Client: The target is a bacterial addiction module toxin: MLTIKYTKQFKKSLKKMTRQGKDLNKLFEIVSLLKSKHAIPKKNRDHALQGRYRGTIGVRELHIEPDWLLVYQIIDDELVLILVDTGSHSDLF

The starting binder is a nanobody, numbered sequentially along its chain: QLQLVESGGGLVQAGGSMRLSCAASRNTDDLAMGWHRQAPGKQRELVAKIFLVVEEYADSVKGRFTISRDNTKNTVYLQMNSLKVEDTAVYYCAAWVNPSEVDYWGQGTQVTVSS

Folding the sequences together gives this model.
Amino acid sequence: MLTIKYTKQFKKSLKKMTRQGKDLNKLFEIVSLLKSKHAIPKKNRDHALQGRYRGTIGVRELHIEPDWLLVYQIIDDELVLILVDTGSHSDLF
Amino acid sequence: QLQLVESGGGLVQAGGSMRLSCAASRNTDDLAMGWHRQAPGKQRELVAKIFLVVEEYADSVKGRFTISRDNTKNTVYLQMNSLKVEDTAVYYCAAWVNPSEVDYWGQGTQVTVSS
């Protein structure tokens, strides 16, 4: 069971997604799976990002919806799940 | 299993303030947490809900009540300001493991607002 942490940018971006009417229950389900290290469904296309994301290596991305992404990192030796950012492809890349 | 224990209820005059606390028996940072209330003869209604940093409120309490959480203490709070007689109810702490329905309830704490 991982400890959840999130960045200031994630907080800001999540509030933006909520104002746009995004269904937070979908995020709830995904975060629950990540925290318990359960497999992510194939439909969510979870994968490692190549190279650096905003200066950090080892970052992963999945699709909550086709154009609603979650960028996250797991620090295995500290048992931490970091919610890095969320938003559309254009918001994040 | 998760146990939820409310505290902080009691008697308060209209216009006053009160803070409820809900202590959880273990870490709940991946859960939605919240408060419901039930007045005599009425159905239990959602008051406030928090998931991560996102807060939701019933229309009847917006601007008066604030939900917050301290994950280092496994505790959720409900700050109630500008209390009205119609806020009189038993307040229940709630936890959602899944988004569809409440999975765990506390025992409830009575809040009575006198005019």

Consultant: The structures and binding outcomes here are all computed predictions, not measurements.

Client: In the first trial, does A to L at position 32 make the binder stick better?

Consultant: Yes, predicted binding improves. This CDR1 residue rests against target F28 before and after, and the larger leucine probably covers that ring more fully. Binder K49 also gains a hydrogen bond to target N25 and binder F51 reaches target V31, while binder P99 leaves N25. This design becomes the template, the best so far, on which further replacements are made.

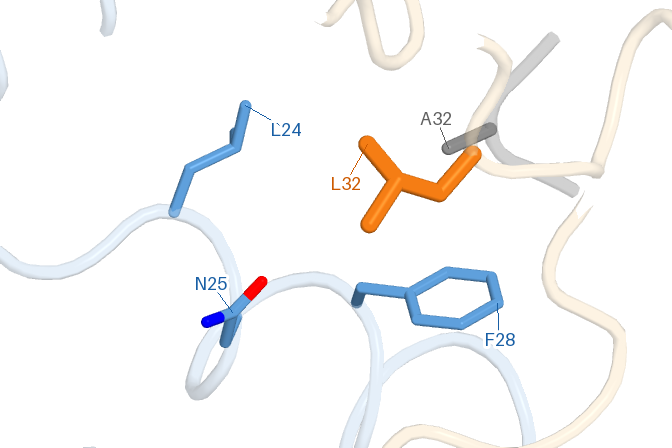
A to L at position 32 near target L24, N25 and F28, with the old side chain gray, the new one orange and target residues blue. The close-ups each come from a single predicted structure, whose polar contacts are dashed; the text goes by what most predictions agree on, which may be fewer bonds.

Client: Are F to M at position 51, V to H at 54 and E to Y at 56 bad news for binding?

Consultant: Yes, predicted binding suffers badly. In the template, these CDR2 residues cover a largely nonpolar patch including target L14, L24, L27, F28 and V31. The variant has no reliable modelled placement, and no single replacement can be blamed.

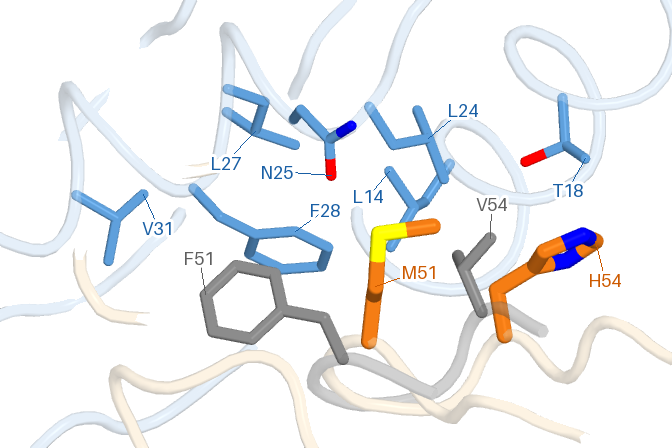
F to M at position 51 and V to H at 54, near target L14, L24 and F28.

Client: Say what D to Y at position 30, W to F at 96 and P to L at 99 do to the interaction.

Consultant: They are predicted to loosen it. Binder Y30 still touches target I4 and K35 but loses the aspartate's salt bridge to K35. Binder F96 keeps target F28, and binder L99 adds target N25. The lost charge pair is a plausible cause, though it is not isolated.

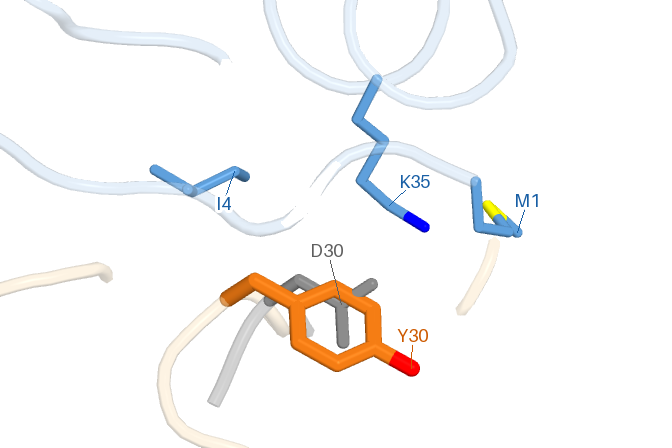
D to Y at position 30, near target I4 and K35.

Client: Does F to S at position 51 improve binding?

Consultant: No, predicted binding is far worse. The template's ring lies against target L24, L27, F28 and V31, whereas the variant cannot be placed with confidence. A small, polar serine presumably leaves that greasy patch unfilled.

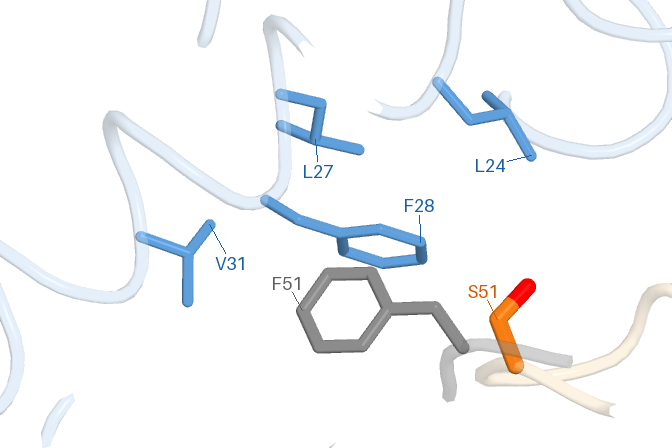
F to S at position 51, near target L24, L27, F28 and V31.

Client: Is the trial with F to M at position 51, V to R at 53 and V to F at 54 bad news?

Consultant: Yes, expected binding falls sharply, with no dependable bound structure. Besides removing the F51 ring, it enlarges binder V53, beside target Y6 and K11, and binder V54, beside target L14, T18 and L24. Arginine might also repel K11, but these effects cannot be separated.

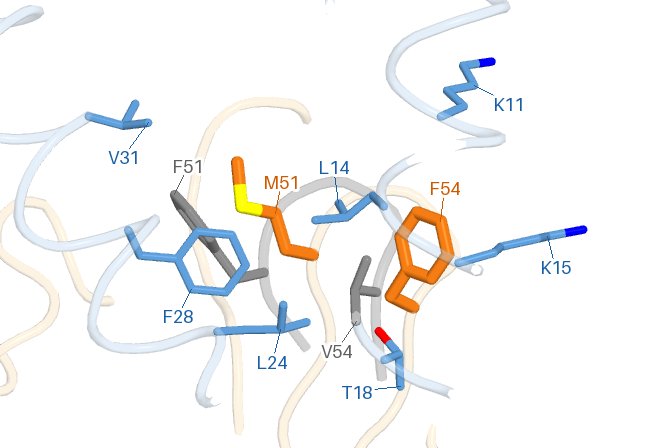
V to F at position 54 and F to M at 51, near target L14, T18 and F28.

Client: What does F to L at position 51 do?

Consultant: It greatly loosens the predicted interaction, leaving the binding arrangement uncertain. Leucine is hydrophobic too, so the patch around target F28 seems to need phenylalanine's size or flat aromatic shape as well.

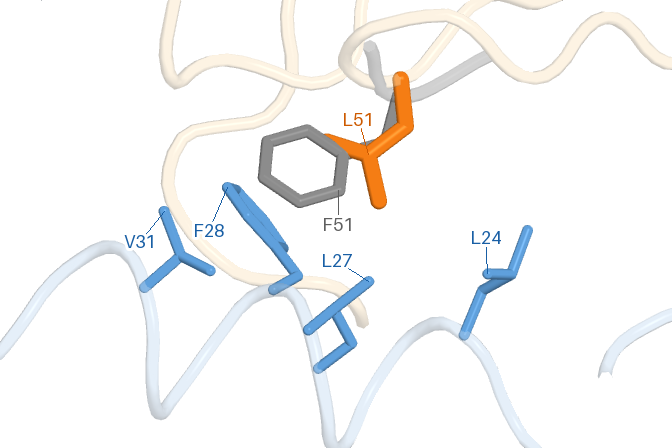
F to L at position 51, near target L24, L27, F28 and V31.

Client: Do V to F at positions 53 and 54 and N to F at 98 make it stick better?

Consultant: No, modelled binding is worse. Binder F53 adds target L14, binder F54 adds target K15, and binder F98 reaches target S32, L33 and H38. However, binder F51 loses target L24 and L27. The new rings may pry it from its seat, trading valuable contacts for less useful ones.

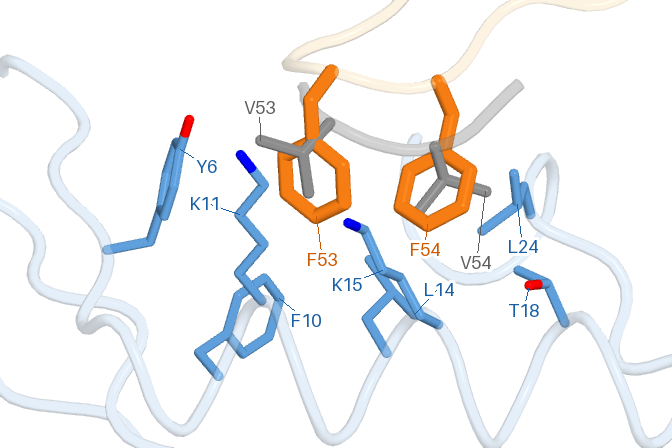
V to F at positions 53 and 54, near target Y6, K11, L14 and K15.

Client: Are L to A at position 31, E to S at 56 and N to R at 98 bad news?

Consultant: No, the prediction is neutral. Binder positions 31 and 98 only graze target F28 in the template. Replacing binder E56 removes a hydrogen bond to the backbone of target L24, but also a negative charge near target D23, so loss and relief may cancel.

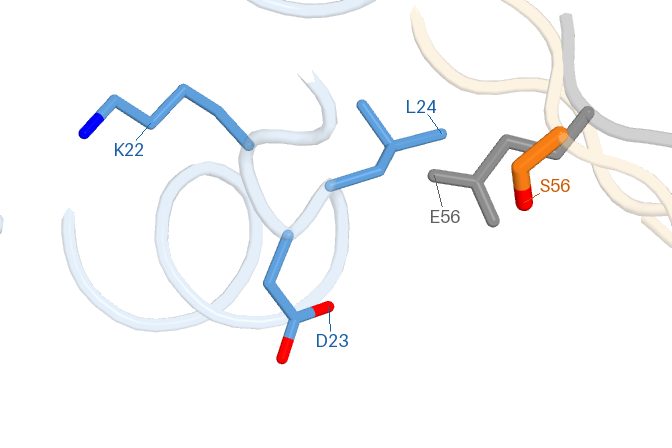
E to S at position 56, near target K22, D23 and L24.

Client: Say what F to V at position 51, V to F at 54 and E to D at 56 do.

Consultant: They weaken the computed interaction severely, and no trustworthy complex emerges. All three original residues touch target L24. The result fits the earlier losses of binder F51, although the other replacements may contribute.

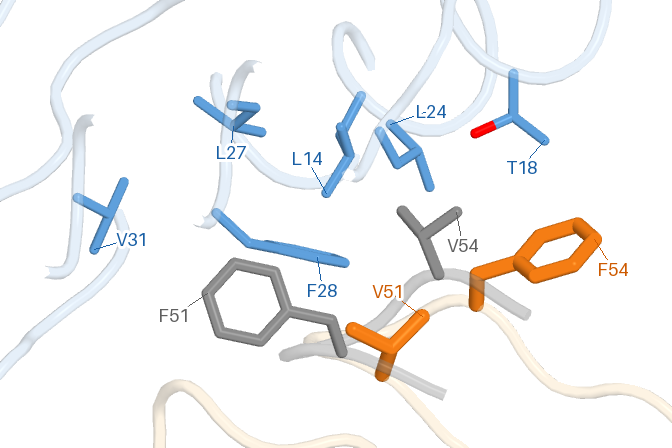
V to F at position 54 and F to V at 51, near target L14, L24 and F28.

Client: Do K to Y at position 49, N to F at 98 and P to Y at 99 help it stick?

Consultant: No, predicted binding is much worse. In the template, binder K49 hydrogen bonds to target N25, and binder P99 sits against target F28 and E29. Three added rings may crowd this area, but without a reliable structure that is conjecture.

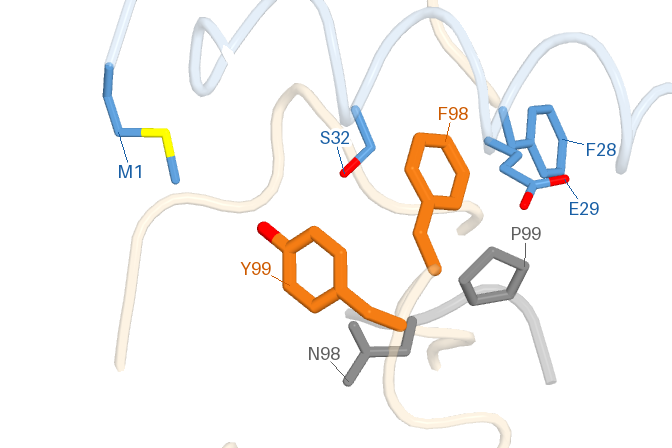
N to F at position 98 and P to Y at 99, near target F28, E29 and S32.

Client: Is V to I at position 97 bad news?

Consultant: No, expected binding stays about level, and the template is unchanged. Either side chain only brushes target F28 and S32, so one extra carbon probably matters little.

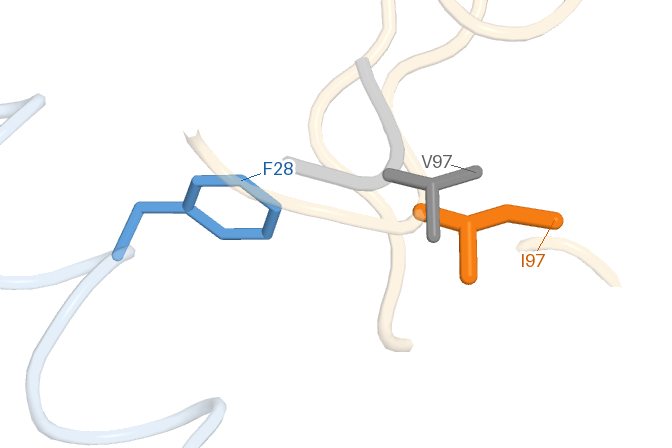
V to I at position 97, near target F28.

Client: What does V to Y at position 97 do?

Consultant: It loosens the predicted interaction. Tyrosine skims target F28 and S32 just as valine does, so the contacts do not explain the drop.

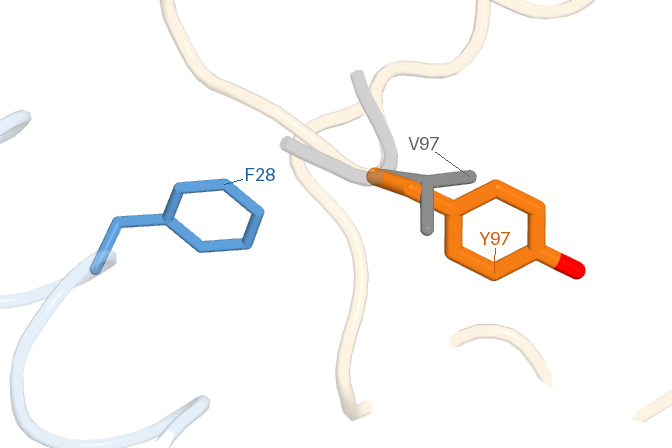
V to Y at position 97, near target F28.

Client: Do V to G at position 54, V to I at 97 and P to A at 99 make it stick better?

Consultant: Yes, predicted binding improves greatly, and all three join L32 in the new template. Binder G54 gives up most of valine's contact with target L14, T18 and L24. Binder A99 gains a backbone hydrogen bond to target N25, which binder L32 now touches too, and binder K49 forms a salt bridge with target D23. Trimming position 54 and removing proline's constraint may let the loops settle better. I97 is neutral alone, but the credit cannot be divided further.

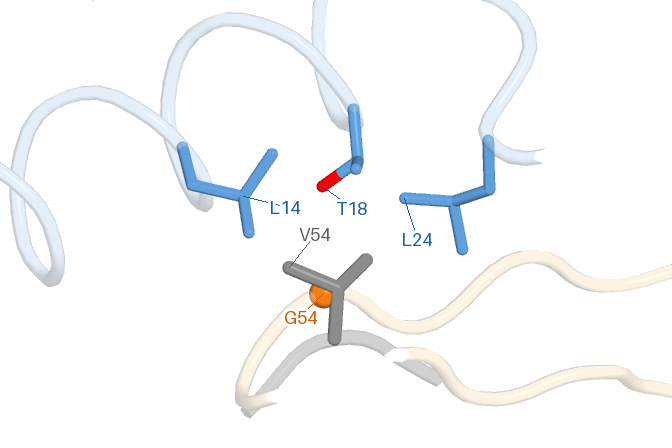
V to G at position 54, near target L14, T18 and L24.

Client: Is the trial with E to A at position 55, W to Q at 96 and N to L at 98 bad news?

Consultant: Yes, modelled binding suffers heavily. Binder A55 stays peripheral, while binder Q96 meets target F28 without an aromatic ring and binder L98 picks up target S32. The salt bridge to target D23 and the backbone hydrogen bond to target N25 disappear, which may explain part of the loss.

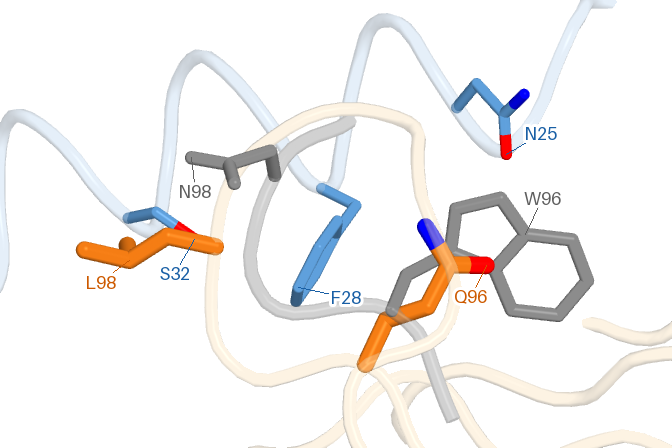
N to L at position 98 and W to Q at 96, near target N25, F28 and S32.

Client: Say what K to V at position 49, V to I at 53 and E to D at 55 do.

Consultant: They loosen the predicted interaction drastically, with no credible placement. Valine cannot reproduce lysine's bonds to target D23 and N25, making it a likelier cause than the two conservative replacements, though that is unproven.

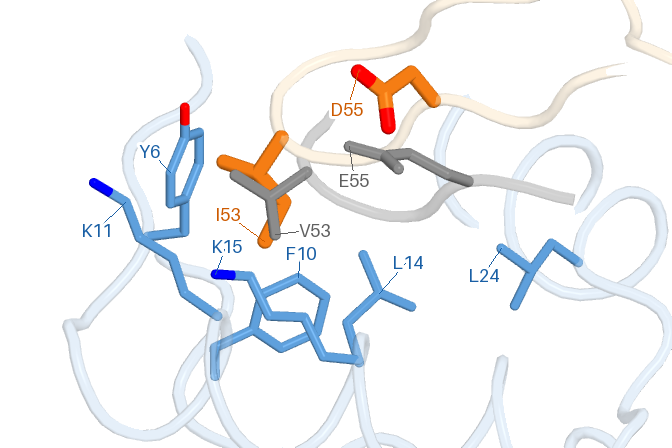
V to I at position 53 and E to D at 55, near target Y6, K11, L14 and L24.

Client: Does N to L at position 98 alone improve binding?

Consultant: No, computed binding is far worse, and the complex becomes uncertain. Binder N98 hardly reaches target F28, so its contacts offer no explanation. Perhaps asparagine supports the shape of CDR3.

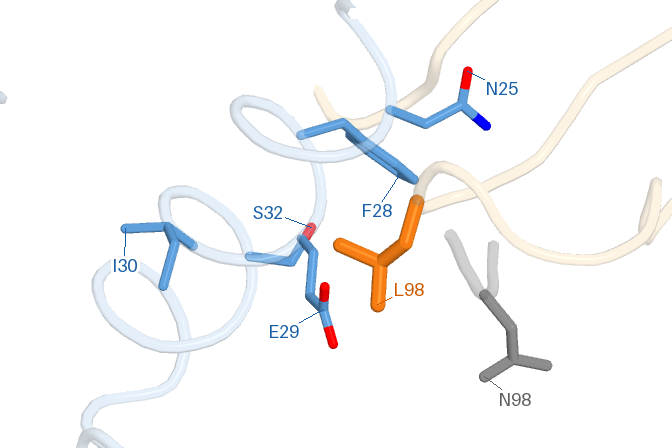
N to L at position 98, laid onto the template's pose, near target N25, F28 and S32.

Client: Are D to F at position 30, E to L at 55 and W to F at 96 bad news?

Consultant: Yes, predicted binding drops steeply, without a well-defined complex. Phenylalanine cannot keep binder D30's salt bridge to target K35, and it offers target F28 a smaller ring than binder W96 does. Either could matter, as could the peripheral replacement at 55.

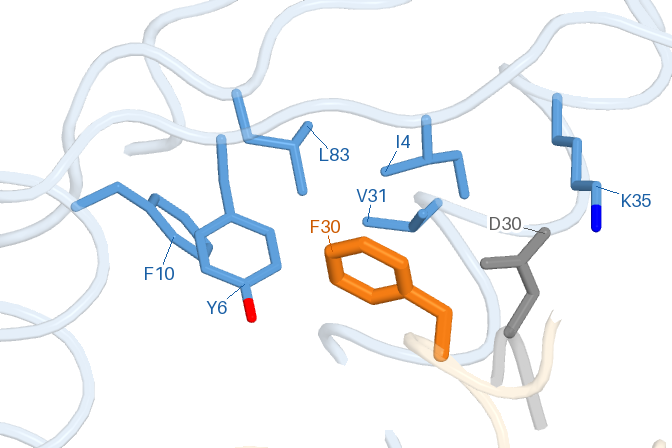
D to F at position 30, near target I4, V31 and K35.

Client: What does G to L at position 54 do?

Consultant: It greatly loosens the modelled interaction. Leucine restores contact with target L14, T18 and L24, but binder K49, L32 and V53 lose their respective links to target D23, N25 and Y6. Bulk here seems to shift the binder away from more useful contacts.

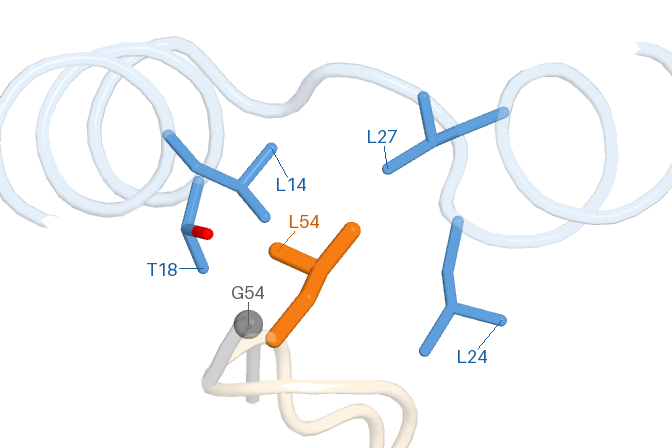
G to L at position 54, near target L14, T18, L24 and L27.

Client: Which design comes out best overall?

Consultant: The one with A to L at position 32, V to G at 54, V to I at 97 and P to A at 99. It has a confidently modelled interface and is predicted to bind far better than the start: QLQLVESGGGLVQAGGSMRLSCAASRNTDDLLMGWHRQAPGKQRELVAKIFLVGEEYADSVKGRFTISRDNTKNTVYLQMNSLKVEDTAVYYCAAWINASEVDYWGQGTQVTVSS

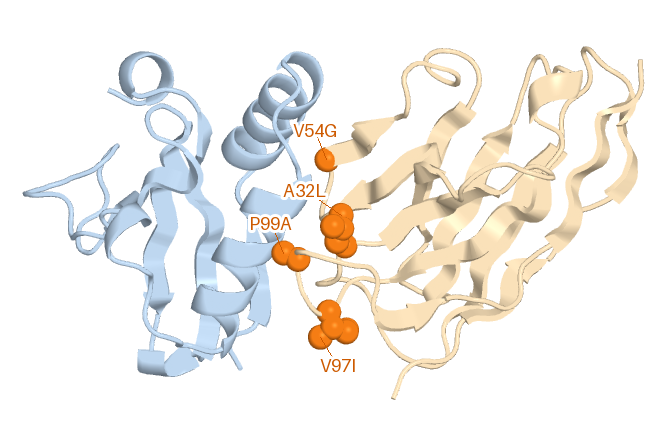
The final complex, with the target pale blue, the binder pale orange and side chains that differ from the start as orange spheres.

Client: What does this target want from a binder?

Consultant: The predictions favor a hydrophobic center around target F28, formed by the binder's aromatic F51 with L32 and W96, while binder L52 and V53 cover the area around target Y6. Polar links flank it: binder D30 to target K35, binder K49 to target D23 and N25, and the backbone of binder A99 to N25. Support for binder positions 30, 49, 53, 96 and 99 comes from contacts and combined replacements, and L52 is never varied.

They also favor glycine at binder position 54 and asparagine at 98. They disfavor losing the ring at 51, adding bulk at 54, tyrosine at 97 and leucine at 98. A larger side chain appears to help only when the surrounding interface can accommodate it.